User: The target is a BetI-type transcriptional repressor C-terminal domain-containing protein from Microbacterium.

Target sequence: MTTAADDVLQLGIVERNLDRRELVRMFSIVSAEATDPGHEAHDWLRQRYARVIADYAGAIAADRAAGRIDPPVGDDTALAALVITGWEGVQIRWLADDSDPVAAMSLLLSSALRPRAA

Starting nanobody, numbered sequentially like the target: QVQLQESGGGLVQAGGSLRLSCAASGTISSLGYMGWYRQAPGKERELVAGILGDRYTVYADSVKSRFTISRDNAKNTVYLQMNSLKPEDTAVYYCAAADGPFFNNVYWGQGTQVTVSS

Co-folded model of the target and the binder:
Amino acid sequence: MTTAADDVLQLGIVERNLDRRELVRMFSIVSAEATDPGHEAHDWLRQRYARVIADYAGAIAADRAAGRIDPPVGDDTALAALVITGWEGVQIRWLADDSDPVAAMSLLLSSALRPRAA
Amino acid sequence: QVQLQESGGGLVQAGGSLRLSCAASGTISSLGYMGWYRQAPGKERELVAGILGDRYTVYADSVKSRFTISRDNAKNTVYLQMNSLKPEDTAVYYCAAADGPFFNNVYWGQGTQVTVSS
């Protein structure tokens, strides 16, 4: 069984193979514009964050209960939000300067979720 | 696992119209993304049109006013109506869908050829 941390890291590898740059760029632009309450995508953005944070928090809770991670913070919703928004920032930087998104994300996940050795 | 199946490509004279369809074999969340991308020989894959959730649409500048994306959530299908076609629109058109916390569940169709003769 893979951890929430493993799933995110594996996605980064898949992104390189699928040439997702244009999709990530479109999402980043729309998300930034949709922060305005008057924007047509504002409700979509709010509902999406609520849904995805709840889903990822569930994955974190399952990994914690199984002893696969030992996060220093007990609030799984806050950890999920941190990881999701951190990944968004990692992707924006990658778009801007071709930084290594896998290395940056690996650091975030190891610090925030503290995967346990088997 | 979601599979995407495209249809509607073909050969058409400049000024003509085509309608592409893309059916998903599974459910893409109503808060997810579906879109159309294209790749001409020697060029990178580029966004043509996308729909976030059930109504927020984005378009490449080169196709604005000529192409229309729409989505039928009951059929898990996205459409691209292409009017006033130009030889420059000649490309393989790919359907894409994305869901999950980072749009980390990304699916691509096999592509359908659109050829616009002068």

Reply: Every structure and change in binding described here is computed, not measured.

User: In the first round, how would G32R with V58Q change the interaction with the target?

Reply: It would weaken it greatly, by prediction. Binder G32 in CDR1 grazes target W44, and V58 in CDR2 rests on target M26. The variant has no reliable pose, so crowding by arginine and lost nonpolar contact are only possible causes.

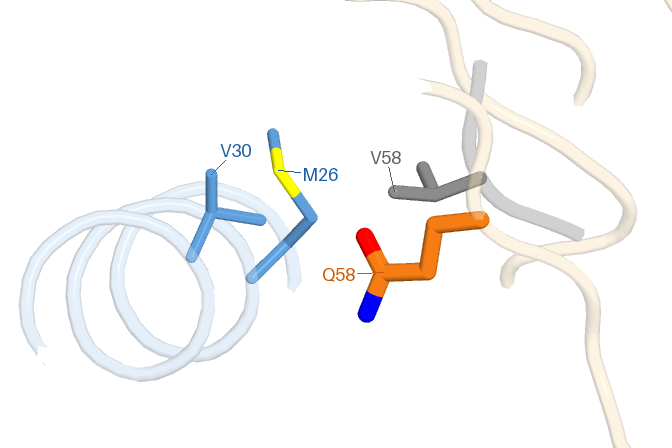
V58Q beside target M26 and V30, with the old side chain gray, the new one orange and target residues blue. Each close-up shows one of several predicted models, with close polar atoms joined by dashes; some don't hold up in repeat predictions, and the text doesn't count them.

User: Where does L52R stand relative to the running best?

Reply: Far behind in predicted binding. CDR2's L52 sits against target M26, V30 and W44. With arginine no convincing complex forms, probably because this greasy patch cannot accommodate a charge.

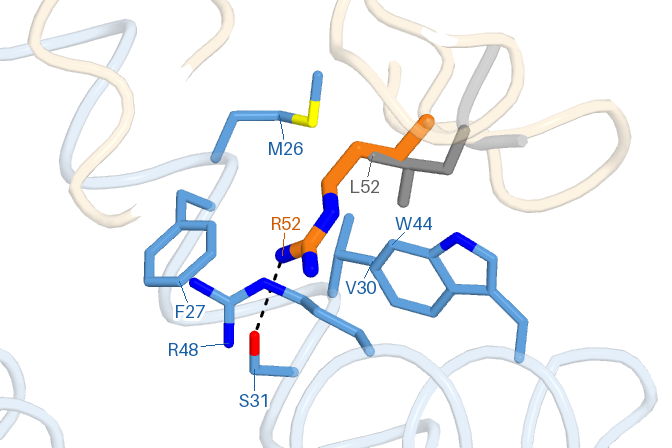
L52R among target M26, F27, V30 and W44.

User: Before I order G100F with F103D, does the pair hurt binding?

Reply: Yes, predicted binding suffers badly. In CDR3, G100 brushes target R48, while F103 lies against target F27 and R48 and hydrogen-bonds to R20 through its backbone. The variant's placement is uncertain; added bulk at 100 or an acid replacing the ring could be responsible.

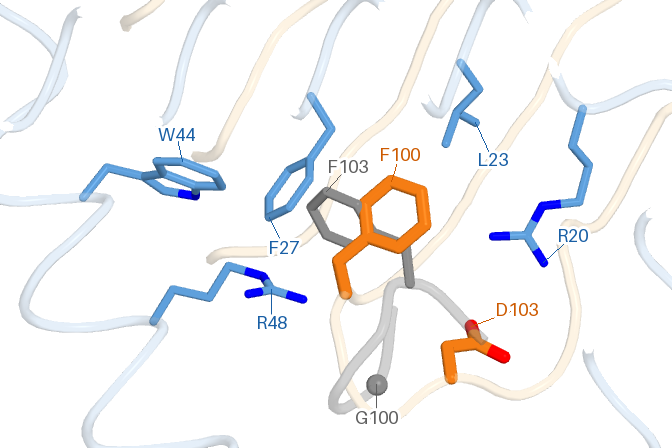
G100F and F103D, overlaid on the earlier pose, near target R20, F27 and R48.

User: What happens when the binder carries L31V and V106Q?

Reply: Predicted binding stays about level. In CDR1, V31 keeps leucine's contacts with target Q47 and R51 and adds R48, but loses the backbone hydrogen bond to W44. In CDR3, Q106 still touches target R20 and gains a hydrogen bond to it. These changes may cancel, and neither substitution is kept.

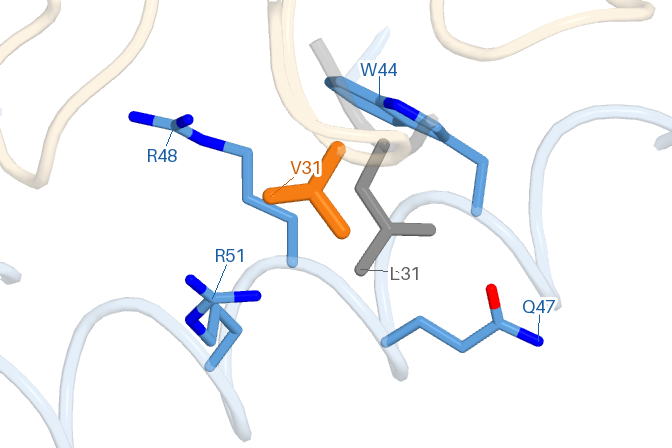
L31V beside target W44, Q47, R48 and R51.

User: Does F102M hold onto the target as well as before?

Reply: Yes, about as well in the model. CDR3's F102 nestles against target V8, L11, I84 and W87. Methionine retains only W87, but a new backbone hydrogen bond to target R20 may compensate. F102 stays.

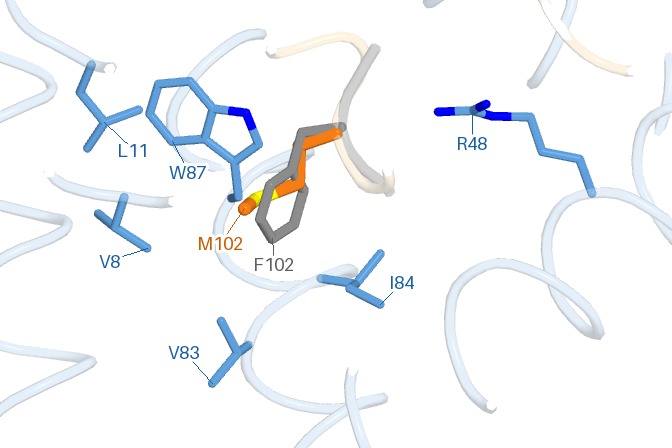
F102M near target V8, L11, I84 and W87.

User: How would F103W change the interaction?

Reply: It is predicted to strengthen it. Tryptophan preserves the backbone bond to target R20 and the contacts with F27 and R48, and also reaches W44. Binder Y33 and L52 now meet target F27, and binder Y37 meets L23. The larger ring seems to fill this site better, and it joins the running best.

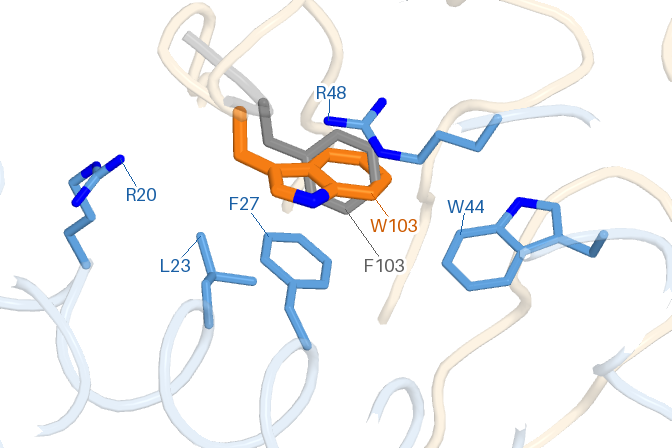
F103W among target R20, F27, W44 and R48.

User: Where does L52F with N104R stand against that design?

Reply: Ahead, as modelled. F52 covers target M26 as well as the F27, V30 and W44 that leucine touches. In CDR3, N104 only skims target Q10 and R20, whereas R104 forms a salt bridge with D7. Fuller packing, charge pairing or both could outweigh the contacts lost elsewhere. Both substitutions carry forward.

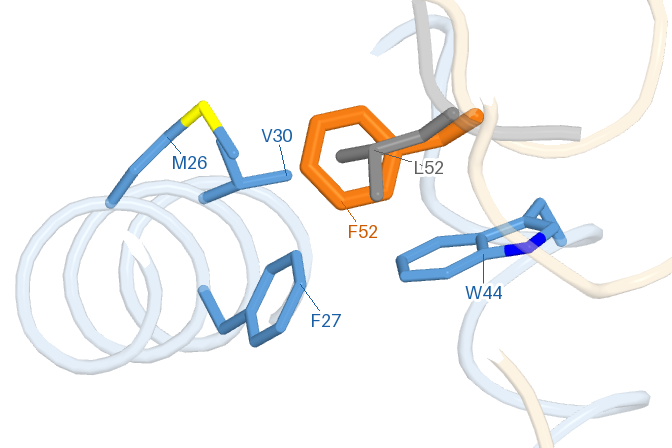
L52F against target M26, F27, V30 and W44.

User: Would G32Y with P101M hurt binding?

Reply: Yes, severely, according to the prediction. Binder G32 lies just beside target W44, and P101 in CDR3 leans on target V52 and Y56. No dependable pose emerges. Tyrosine may not fit, or the loop may need proline's rigidity.

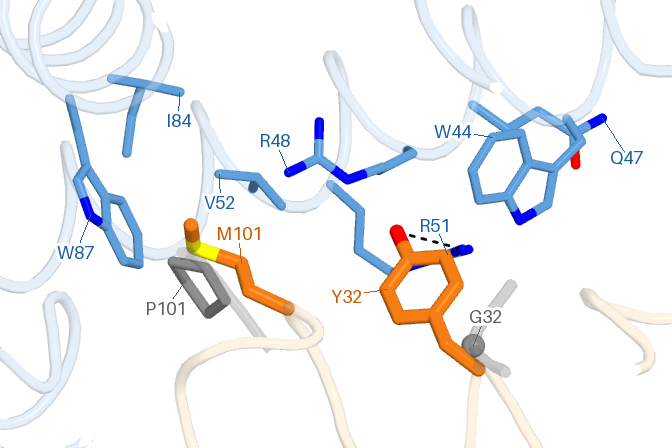
G32Y and P101M near target W44, R48, V52 and W87.

User: What happens with P101V and F102L?

Reply: Predicted binding deteriorates sharply. V101 loses proline's hold on target V52 and Y56, merely brushing V52 and D55. L102 keeps target V8 and I84 but gives up Y56, V83 and W87. Both remain nonpolar, which suggests that shape matters here too.

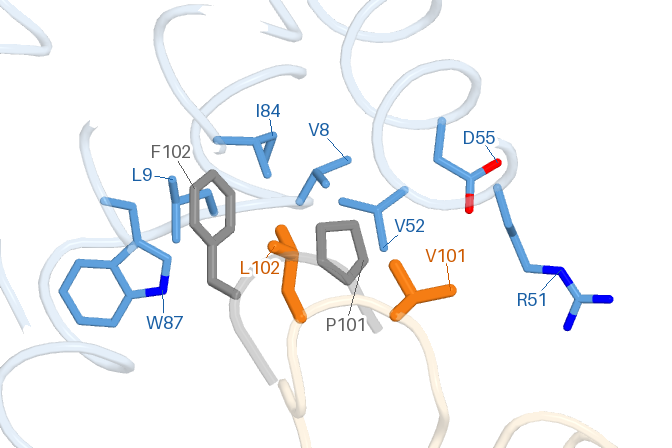
P101V and F102L near target V8, V52, I84 and W87.

User: Does the variant with F52Y and G100Y hold on as well?

Reply: No, it is expected to hold far less well. Binder F52 occupies the nonpolar patch around target F27, and G100's backbone now hydrogen-bonds to target R48. Without a trustworthy pose, I cannot separate the hydroxyl at 52 from the bulk at 100.

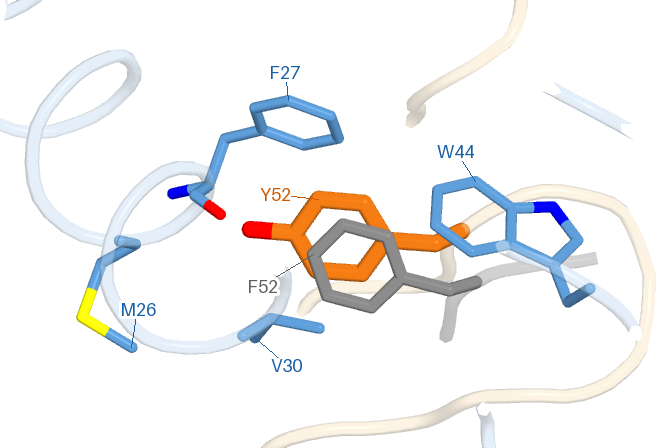
F52Y beside target M26, F27, V30 and W44.

User: How would Y33H with G53E change the interaction?

Reply: It would weaken it greatly in the model. CDR1's Y33 rests on target M26 and F27, and CDR2's G53 just reaches target W44. The variant finds no settled position, perhaps because both substitutions bring polarity to a hydrophobic surface.

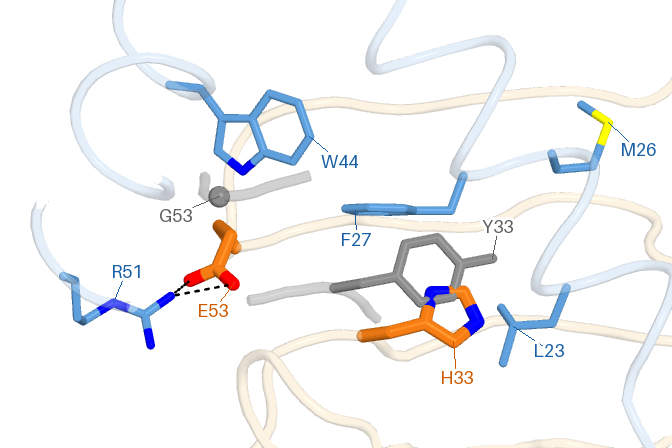
Y33H and G53E near target M26, F27 and W44.

User: Where does V58P with F102G stand?

Reply: Behind the running best, by prediction. P58 loses valine's light touch on target M26 and V30. G102 makes a backbone hydrogen bond to target Q91 but abandons the ring's pocket around V8, I84 and W87. Emptying that pocket plausibly costs more than a new salt bridge from binder R45 to target D19 returns, though proline may contribute.

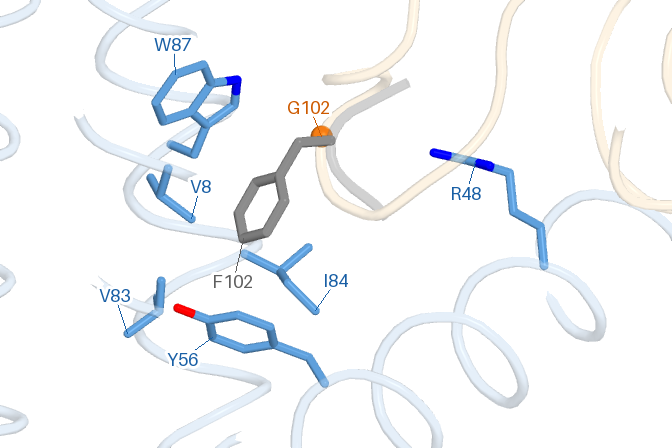
F102G near target V8, Y56, I84 and W87.

User: Before Y33R goes on the order sheet, does it hurt?

Reply: Yes, predicted binding suffers. Arginine touches target L23 instead of M26 and F27, and binder L31 loses its backbone bond to target W44. An uncharged ring appears to suit this nonpolar stretch better.

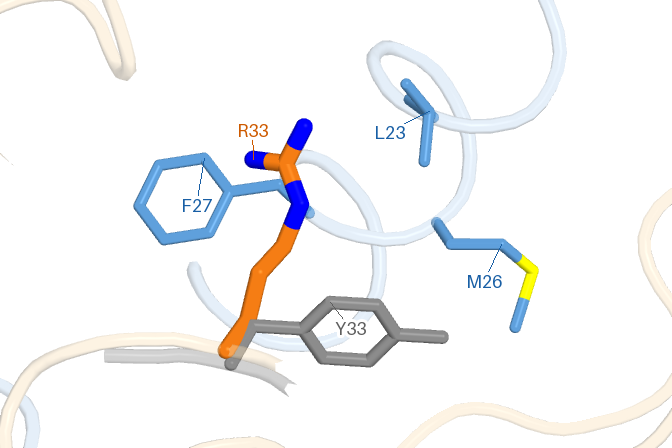
Y33R beside target L23, M26 and F27.

User: What happens with F52Y and V58Y together?

Reply: Computed binding falls steeply. Y52 keeps phenylalanine's contacts and adds hydrogen bonds to the backbone of target L23 and F27, while Y58 settles on target M26. Binder Y33, however, loses target M26 and F27. The new contacts don't explain the drop, though burying a hydroxyl or displacing Y33 might.

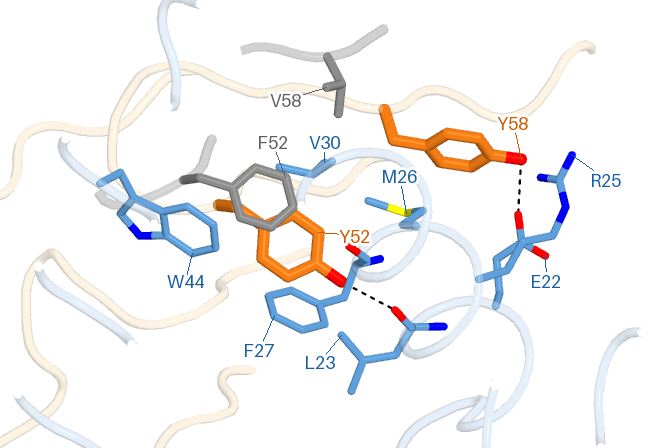
F52Y and V58Y near target L23, M26, F27 and V30.

User: Does W103F with R104F hold on as well as the running best?

Reply: No, far less well, as predicted. F103 no longer reaches target W44, and F104 touches target D7 and L11 but cannot form the salt bridge. The first loss fits tryptophan's earlier advantage, although this round doesn't isolate either substitution.

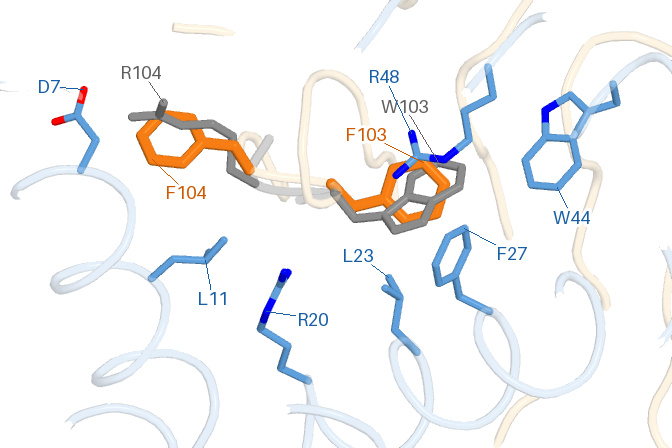
W103F and R104F near target D7, L11, F27 and W44.

User: How would G32I with F102R change the interaction?

Reply: The prediction is a much weaker one, with no credible pose. Isoleucine adds bulk where glycine skims target W44, and arginine puts a charge where the ring meets target V8, V83, I84 and W87. Either could be disruptive.

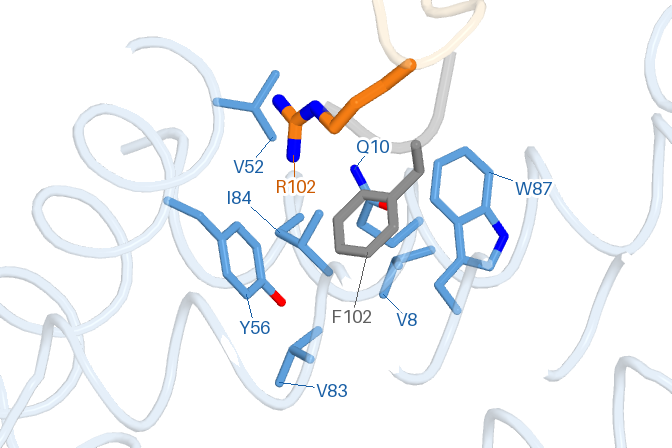
F102R among target V8, V83, I84 and W87.

User: Where does Y56I with V106Y stand?

Reply: Ahead in predicted binding. In the binder's CDR2, I56 keeps target E40 and A41 but releases V30 and H39. Y106 retains valine's contact with target R20 and extends to L23, which binder Y33 and F52 now also touch. Closer packing around L23 may explain the gain, but the substitutions share the credit, and both are kept.

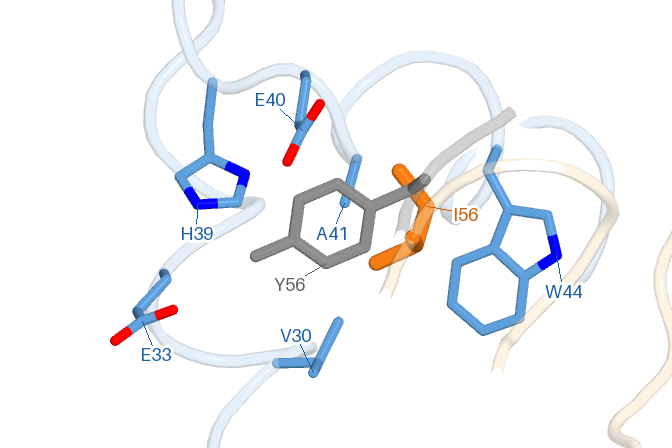
Y56I near target V30, H39, E40 and A41.

User: Which design is best overall?

Reply: This latest one, carrying L52F, Y56I, F103W, N104R and V106Y. It is predicted to bind far better than the start, with a confidently modelled interface.

Final sequence: QVQLQESGGGLVQAGGSLRLSCAASGTISSLGYMGWYRQAPGKERELVAGIFGDRITVYADSVKSRFTISRDNAKNTVYLQMNSLKPEDTAVYYCAAADGPFWRNYYWGQGTQVTVSS

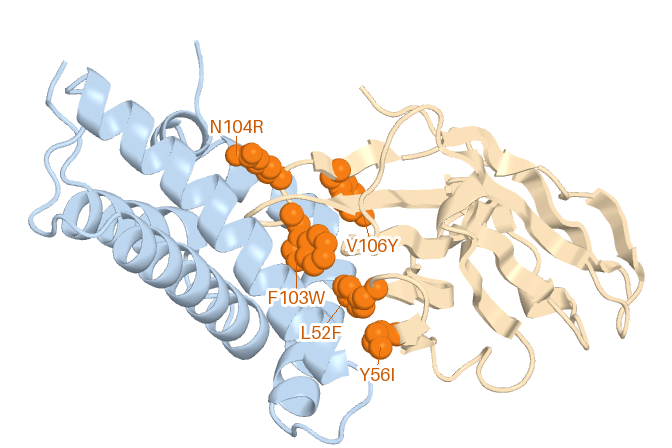
The final complex, with the target pale blue, the binder pale orange and side chains that differ from the start as orange spheres.

User: What does this target want from a binder?

Reply: The predictions favor aromatic, nonpolar coverage of the target's helical surface at L23, M26, F27, V30 and W44. Binder F52 and W103 carry that region, supported by Y33 and Y106, with I56 at the edge. Binder P101 rests on target V52 and Y56, and F102 fills the pocket by I84 and W87, although methionine is tolerated there in the starting design.

Backbone hydrogen bonds link binder L31, G100 and W103 to target W44, R48 and R20, respectively. Arginine at binder 104 is part of a favored pair, but its salt bridge to target D7 is not evident in the final model, so its role is less certain.

The predictions argue against arginine at binder 33 or 52. On weaker evidence from paired substitutions, they also disfavor tyrosine at 52, charged or much smaller side chains at 102 and 103, and replacing P101 or the glycines at 32, 53 and 100.